# Exploring a nanobody's interface with acyl carrier protein

The starting design was a 119-residue nanobody that sat against a bacterial acyl carrier protein with all three CDR loops in contact. All structures and binding outcomes here are computed predictions, not experimental measurements.

Target sequence: MTKTEFLEELKEAMHRDEDLNEDMLLDDIDEWDSLAFVSVMVLYKNLFTLKITAEDLKNCQKVSDLINLAKLD

Starting nanobody: QLQLVESGGGLVQPGGSLRLSCEASGSTIIGYIMAWYRQAPGKQRELVAWIFSPALKDYADSVKGRFTISRDNAKNTVYLQMNSLRPEDTAIYYCAAREVKRGKYYVHWGKGTPVTVSS

The predicted pose of the binder on its target:
Amino acid sequence: MTKTEFLEELKEAMHRDEDLNEDMLLDDIDEWDSLAFVSVMVLYKNLFTLKITAEDLKNCQKVSDLINLAKLD
Amino acid sequence: QLQLVESGGGLVQPGGSLRLSCEASGSTIIGYIMAWYRQAPGKQRELVAWIFSPALKDYADSVKGRFTISRDNAKNTVYLQMNSLRPEDTAIYYCAAREVKRGKYYVHWGKGTPVTVSS
Repeated sequence: MTKTEFLEELKEAMHRDEDLNEDMLLDDIDEWDSLAFVSVMVLYKNLFTLKITAEDLKNCQKVSDLINLAKLD
Repeated sequence: QLQLVESGGGLVQPGGSLRLSCEASGSTIIGYIMAWYRQAPGKQRELVAWIFSPALKDYADSVKGRFTISRDNAKNTVYLQMNSLRPEDTAIYYCAAREVKRGKYYVHWGKGTPVTVSS
């Protein structure tokens, strides 16, 4: 799975209409809420068989941090 | 503000069952990620299960198939049904409520309820 493909999956998991880029701060993304948080945890499990923790995800500040948690090609 | 009170802990034999309750007050649990954590003496607190909705929940591998998390938003309460209990399940069990809002993270903790699994 490429970075571009993962960003699209991430956008869909967040129920966001606008594209994501890696430089964005999660603090600036309105859709980054409790539902998005748990949906993204499930996304890693579904796409990569990764059981990331709430603490792993809480430590992310930028979209690039979410990319770095993923198992991309 | 949101306060969480756990109940239902106690002493139980191996193979037995307990049902933990976490009653919330001061605010609704709607919109919160509800969770159970546990901490055995000398160990780090670990996640047991979390639930956002009936379709959106998960468990630690060590309890999967034995424990069931559920929530009743009308009663402002979350439950942990613990079956087939083992001595290694002995711990203080904590209820937690997490909220994420635009990159801000909020966590509320209960005071815990002790569970002892012993002959």

Residues are numbered sequentially along each chain, with no antibody numbering scheme. The nanobody's I33, W50, F52 and L56 covered a largely hydrophobic helical face running from S34 to V42 of the target. At one edge, the nanobody's D58 and D61 formed salt bridges with target lysines. CDR3 reached across the target's F37 to an acidic stretch around D27 and D30, and also approached its K58.

## CDR3 and the target's acidic stretch

The first mutant, R102N, replaced a CDR3 arginine that formed a salt bridge with the target's D30 and hydrogen bonds to the backbone of its D27 and W32. It was strongly disfavored by the calculation relative to the start. No reliable binding pose emerged, plausibly because asparagine has neither the reach nor the charge to pair with D30.

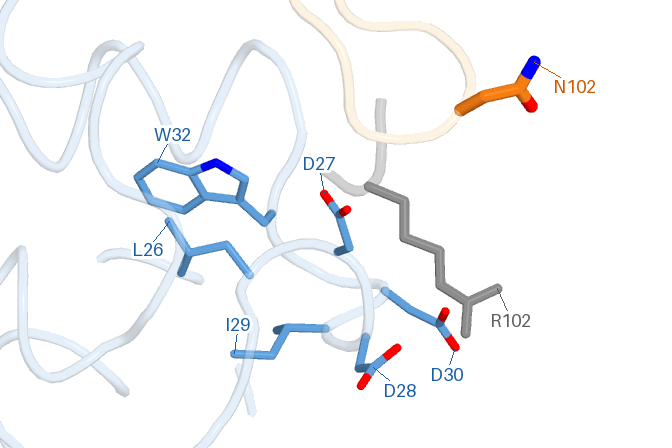
R102N overlaid on the earlier pose near the target's D27, D30 and W32, with the old side chain in gray, the new one in orange and target residues in blue. The close-ups each come from a single predicted structure, whose polar contacts are dashed; the text goes by what most predictions agree on, which may be fewer bonds.

R98D/E99R reversed two charges in CDR3. R98 had rested against the target's A54 and paired with its E55, close to the like charge of its K58, while E99 only grazed the target's S34. The pair was predicted to impair binding. D98 formed a salt bridge with K58 but lost the A54 and E55 contacts, and R99 stayed peripheral. That trade may have been a poor one, though the two effects could not be separated.

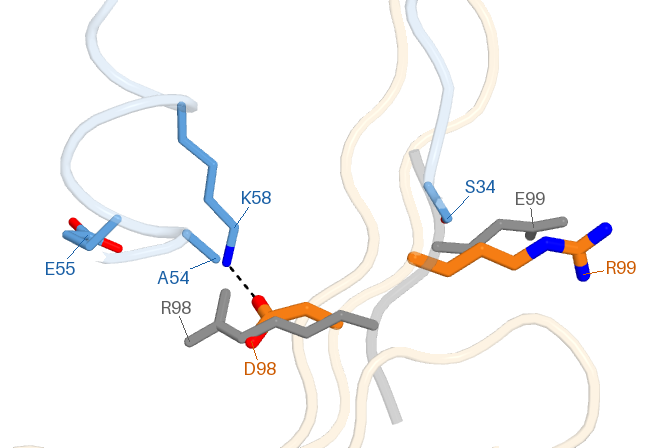
R98D/E99R beside the target's S34, A54, E55 and K58.

R102W put a large aromatic ring in place of the arginine that paired with the target's D30. This mutant was expected to be a much weaker binder than the start. It could not be placed with confidence, suggesting that bulk was no substitute for a flexible, positive side chain.

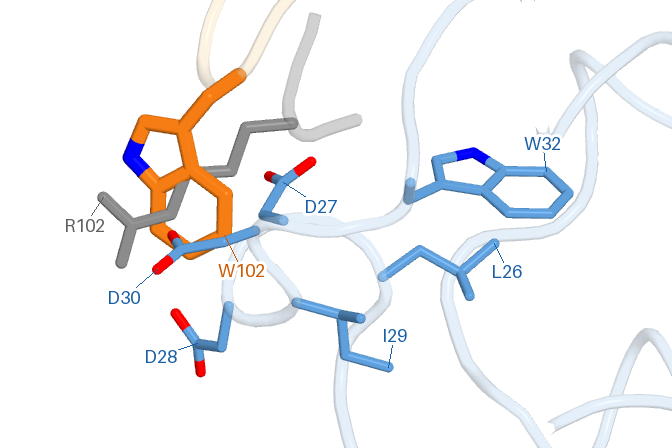
R102W overlaid on the earlier pose, near the target's D27, D30 and W32.

V100I enlarged a CDR3 valine that nestled among the target's W32, D33, S34 and F37 and hydrogen-bonded to S34 through its backbone. The replacement was computed to be unfavorable. Its pose was uncertain, and the extra carbon may have been awkward in so snug a site.

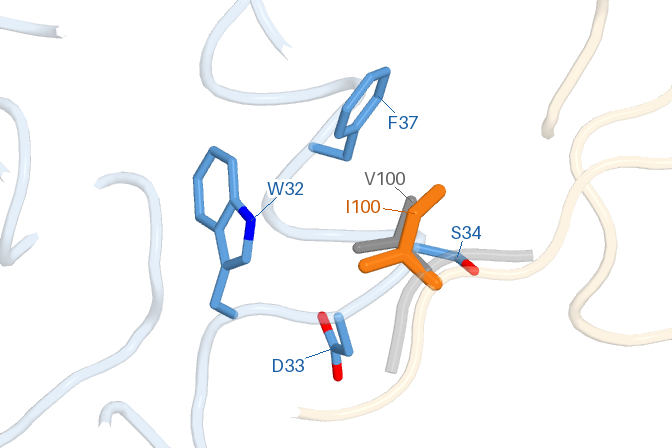
V100I among the target's W32, D33, S34 and F37.

E99L exchanged the glutamate that brushed the target's S34 for a hydrophobic residue. It was predicted to improve binding and became the running best. L99 made just as little contact, so the contacts did not explain the gain. Removing a negative charge near an acidic target, or changing the loop's preferred shape, could have contributed.

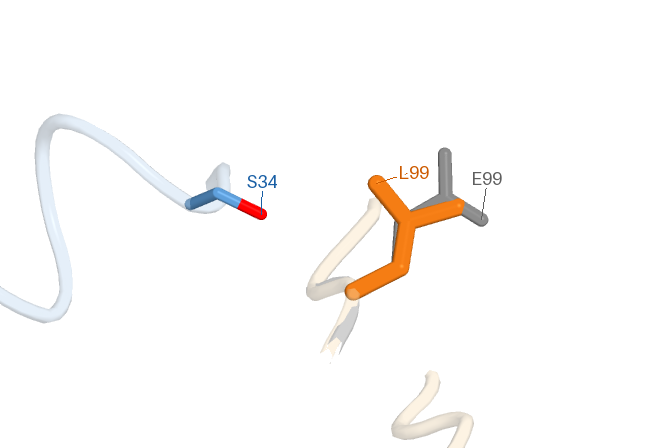
E99L near the target's S34.

## CDR1 and CDR3 around the central helix

I33T, made on the E99L design, altered a CDR1 isoleucine that lay against the target's S34, F37 and V38. The calculation disfavored it heavily. No dependable pose was found, and the smaller, more polar threonine probably covered this hydrophobic patch poorly.

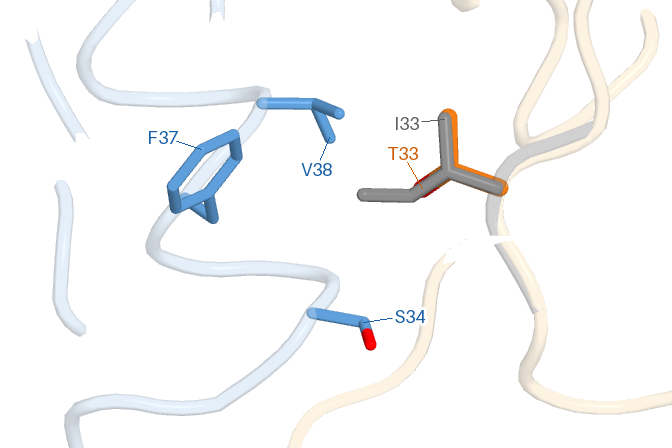
I33T overlaid on the earlier pose, facing the target's S34, F37 and V38.

R102E reversed the charge of the CDR3 arginine, which in the running best both leaned on the target's D30 and formed a salt bridge with it. Binding was predicted to diminish sharply. The complex had no well-defined arrangement, as might be expected with a glutamate facing aspartates. Since the neutral asparagine and tryptophan also fared badly, losing arginine was likely costly even without repulsion.

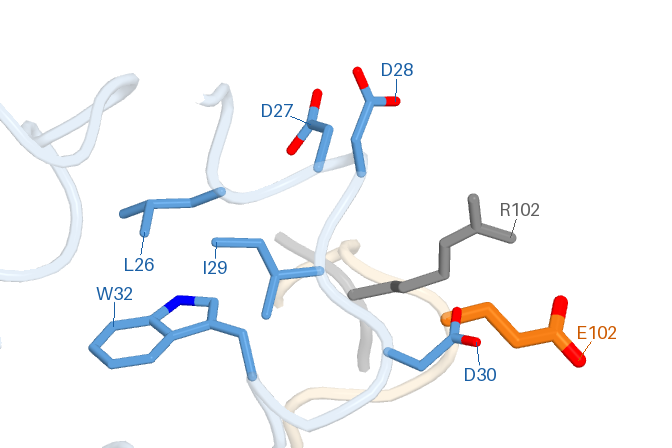
R102E overlaid on the earlier pose, near the target's D27, D28, D30 and W32.

R98L removed the arginine that touched the target's A54, paired with its E55 and sat near its K58. This mutant was favored by the calculation and became the running best, with E99L retained. L98 now lay against the target's F37. Hydrophobic contact with that ring, together with relief from repulsion by K58, apparently outweighed the lost salt bridge.

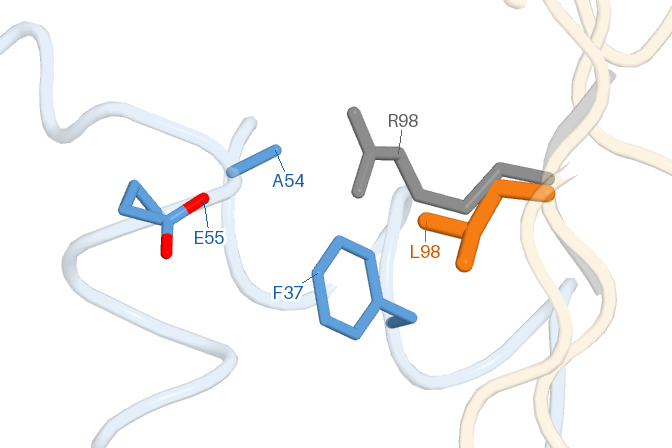
R98L with the target's F37, A54 and E55.

G31S/V107E changed a CDR1 glycine whose backbone hydrogen-bonded to the target's S34, and a CDR3 valine that scarcely reached its K58. The combination was predicted to boost binding, and both replacements joined the running best. S31 kept the backbone bond, while E107 gained a salt bridge with K58. That pairing offered a plausible explanation, although neither replacement was tested alone.

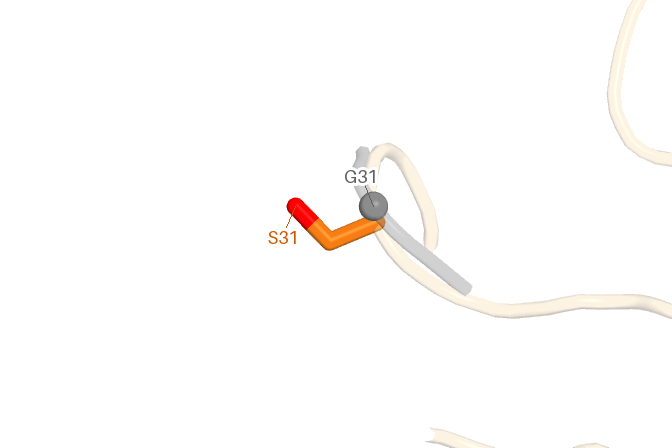
G31S, with no target residue close enough to be drawn.

S31G/V100I restored the CDR1 glycine and enlarged the valine beside the target's W32 and F37. Both old residues had made backbone hydrogen bonds to the target's S34. The mutant was expected to be a weaker binder than the running best. Both positions kept their contacts, and the nanobody's K104 even gained a salt bridge with the target's D27, so the contacts left the decline unexplained. It was, however, consistent with the earlier result for V100I alone.

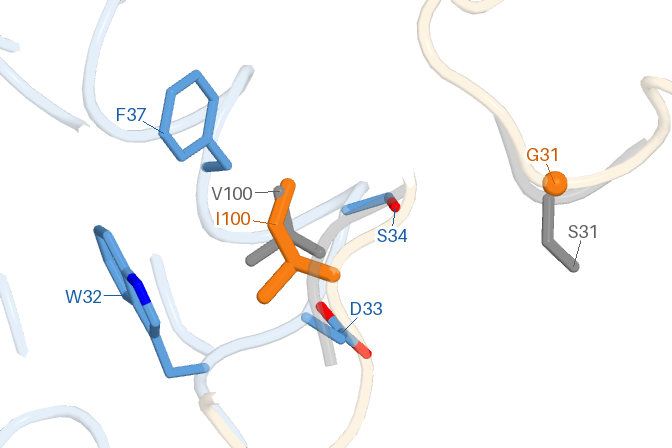
S31G/V100I with the target's W32, D33, S34 and F37.

I33N/G103W replaced the isoleucine on the target's S34, F37 and V38, along with a CDR3 glycine that shared a backbone hydrogen bond with the target's W32. It was computed to be highly unfavorable. The nanobody could not be positioned reliably. A polar amide on the hydrophobic patch, a bulky ring where two backbones met, or both could have been responsible.

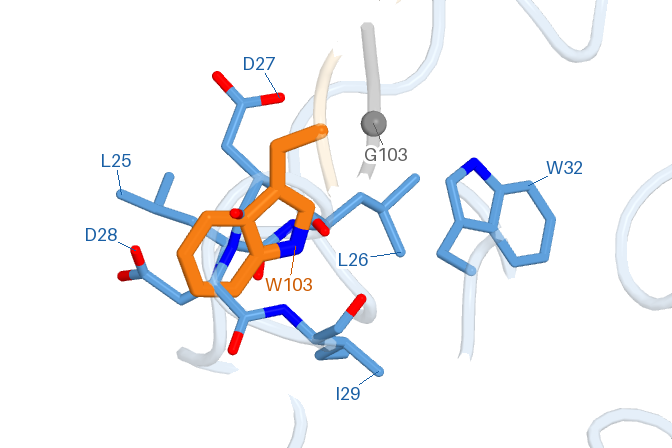
G103W overlaid on the earlier pose, near the target's L26, D27 and W32.

## The two ends of CDR3

L98Y put a tyrosine where leucine had rested on the target's F37. It was predicted to impair binding severely. Y98 lost that contact and only skimmed the target's S34. The site seemed to suit a medium-sized aliphatic side chain better than a long, rigid ring with a polar tip.

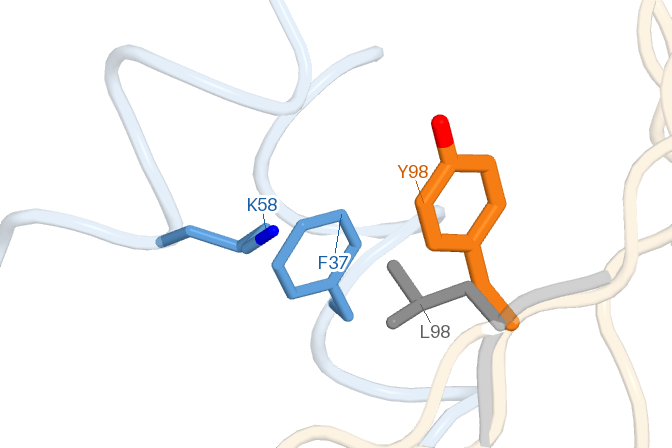
L98Y near the target's F37 and K58.

E107Q neutralized the glutamate that formed a salt bridge with the target's K58. Predicted binding was essentially unchanged, and the running best kept E107. Q107 hydrogen-bonded to the same lysine, suggesting that a polar partner could serve about as well as a charged one.

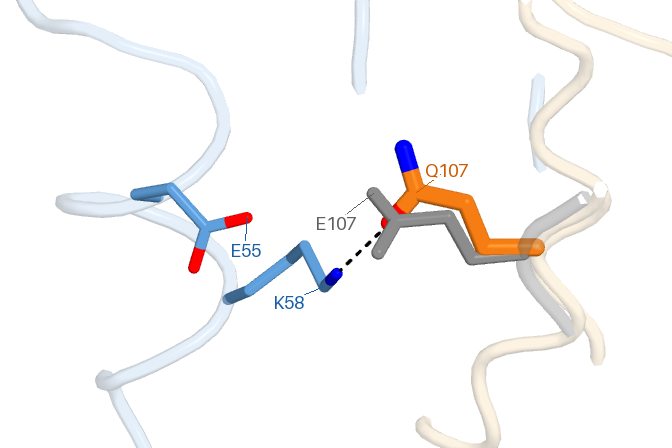
E107Q beside the target's E55 and K58.

## CDR2 on the helical face

L56V shortened a CDR2 leucine that touched the target's V38. The replacement was disfavored by the calculation. V56 still reached V38, but the nanobody's W50 lost contact with the target's V42, hinting that leucine helped seat the neighboring side chains.

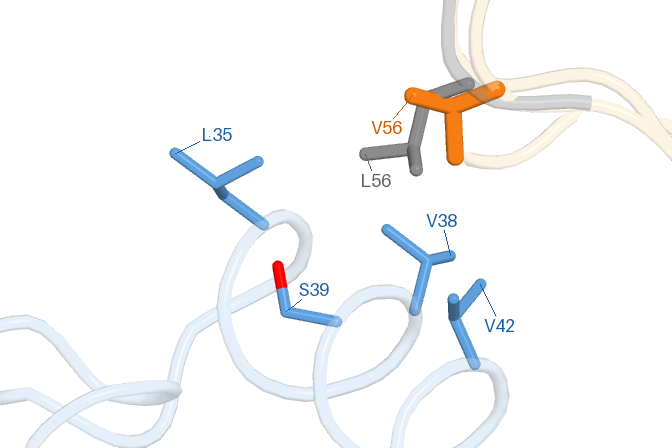
L56V facing the target's L35, V38, S39 and V42.

L56G removed that leucine's side chain from the target's V38 altogether. It too was predicted to diminish binding. G56 made no lasting contact, and W50 again lost the target's V42. The nanobody's D58 also lost its salt bridge with the target's K45, and R102 its close packing against the target's D30. Both mutants at this position pointed to leucine's size as a support for the wider interface.

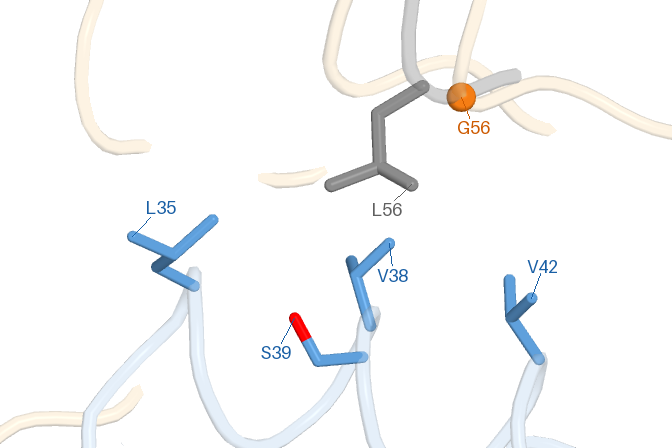
L56G facing the target's L35, V38, S39 and V42.

## Around the target's W32 and F37

G103V/Y105I changed the CDR3 glycine bonded to the backbone of the target's W32, plus a tyrosine that hydrogen-bonded to W32 and lay against the target's F37 and K58. This mutant was expected to be a far weaker binder. V103 touched the target's L26 and D27, and the nanobody's R102 also settled against D27. However, both replaced positions lost their hydrogen bonds, I105 kept only K58, and the nanobody's V100 drew away from W32. The new contacts probably could not make up for the losses around W32, though neither replacement could be singled out.

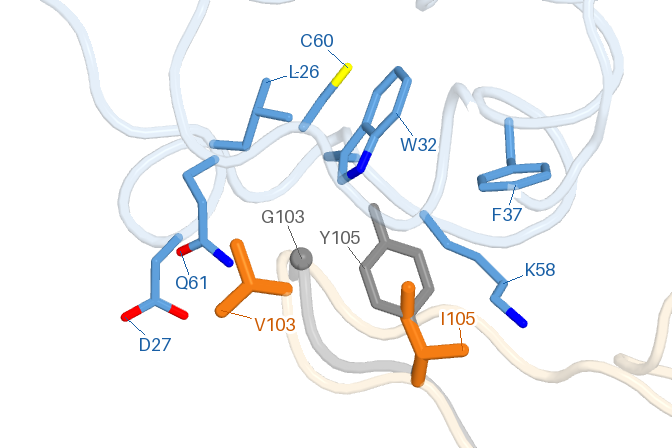
G103V/Y105I with the target's L26, D27, W32, F37 and K58.

I33P/L98G replaced two side chains that met the target's F37, with I33 also covering its S34 and V38. The calculation strongly disfavored the pair. No trustworthy pose resulted. Proline may have distorted the CDR1 backbone, and glycine left no side chain to cover F37, but their separate contributions were unknown.

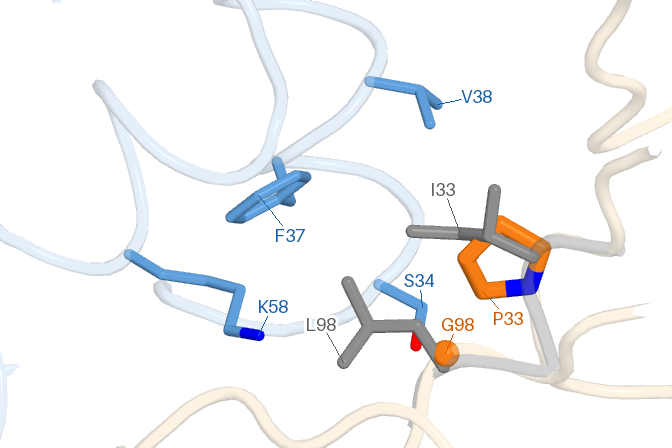
I33P/L98G overlaid on the earlier pose, near the target's S34, F37, V38 and K58.

## The interface as a whole

The best design overall carried G31S/R98L/E99L/V107E. It was expected to be a much stronger binder than the start, and its interface was modelled with confidence.

Final nanobody: QLQLVESGGGLVQPGGSLRLSCEASGSTIISYIMAWYRQAPGKQRELVAWIFSPALKDYADSVKGRFTISRDNAKNTVYLQMNSLRPEDTAIYYCAALLVKRGKYYEHWGKGTPVTVSS

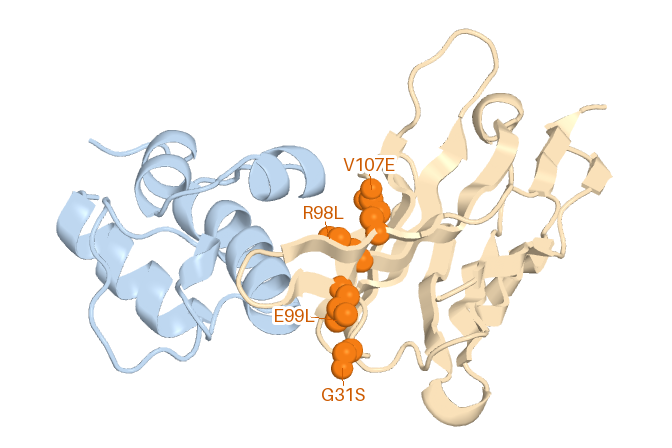
The final complex, with the target in pale blue, the nanobody in pale orange and side chains that differ from the start as orange spheres.

Against this target, the predictions favored hydrophobic cover of the helix around its F37 and V38, using side chains of well-matched size. On the nanobody, that meant isoleucine at 33, leucine at 56 and 98, and valine at 100, alongside W50 and F52, which were never varied. Leucine was also preferred to glutamate at 99, despite making almost no contact.

Around that core, the favored design paired R102 with the target's D30, held the target's W32 through G103 and Y105, and offered its K58 a polar partner at 107, where glutamate and glutamine fared alike. The predictions argued against giving up R102, putting a polar residue at 33, shrinking L56, or fitting tyrosine at 98 or isoleucine at 100. Larger side chains at 103 and loss of the tyrosine at 105 also looked risky, although that evidence came only from paired replacements.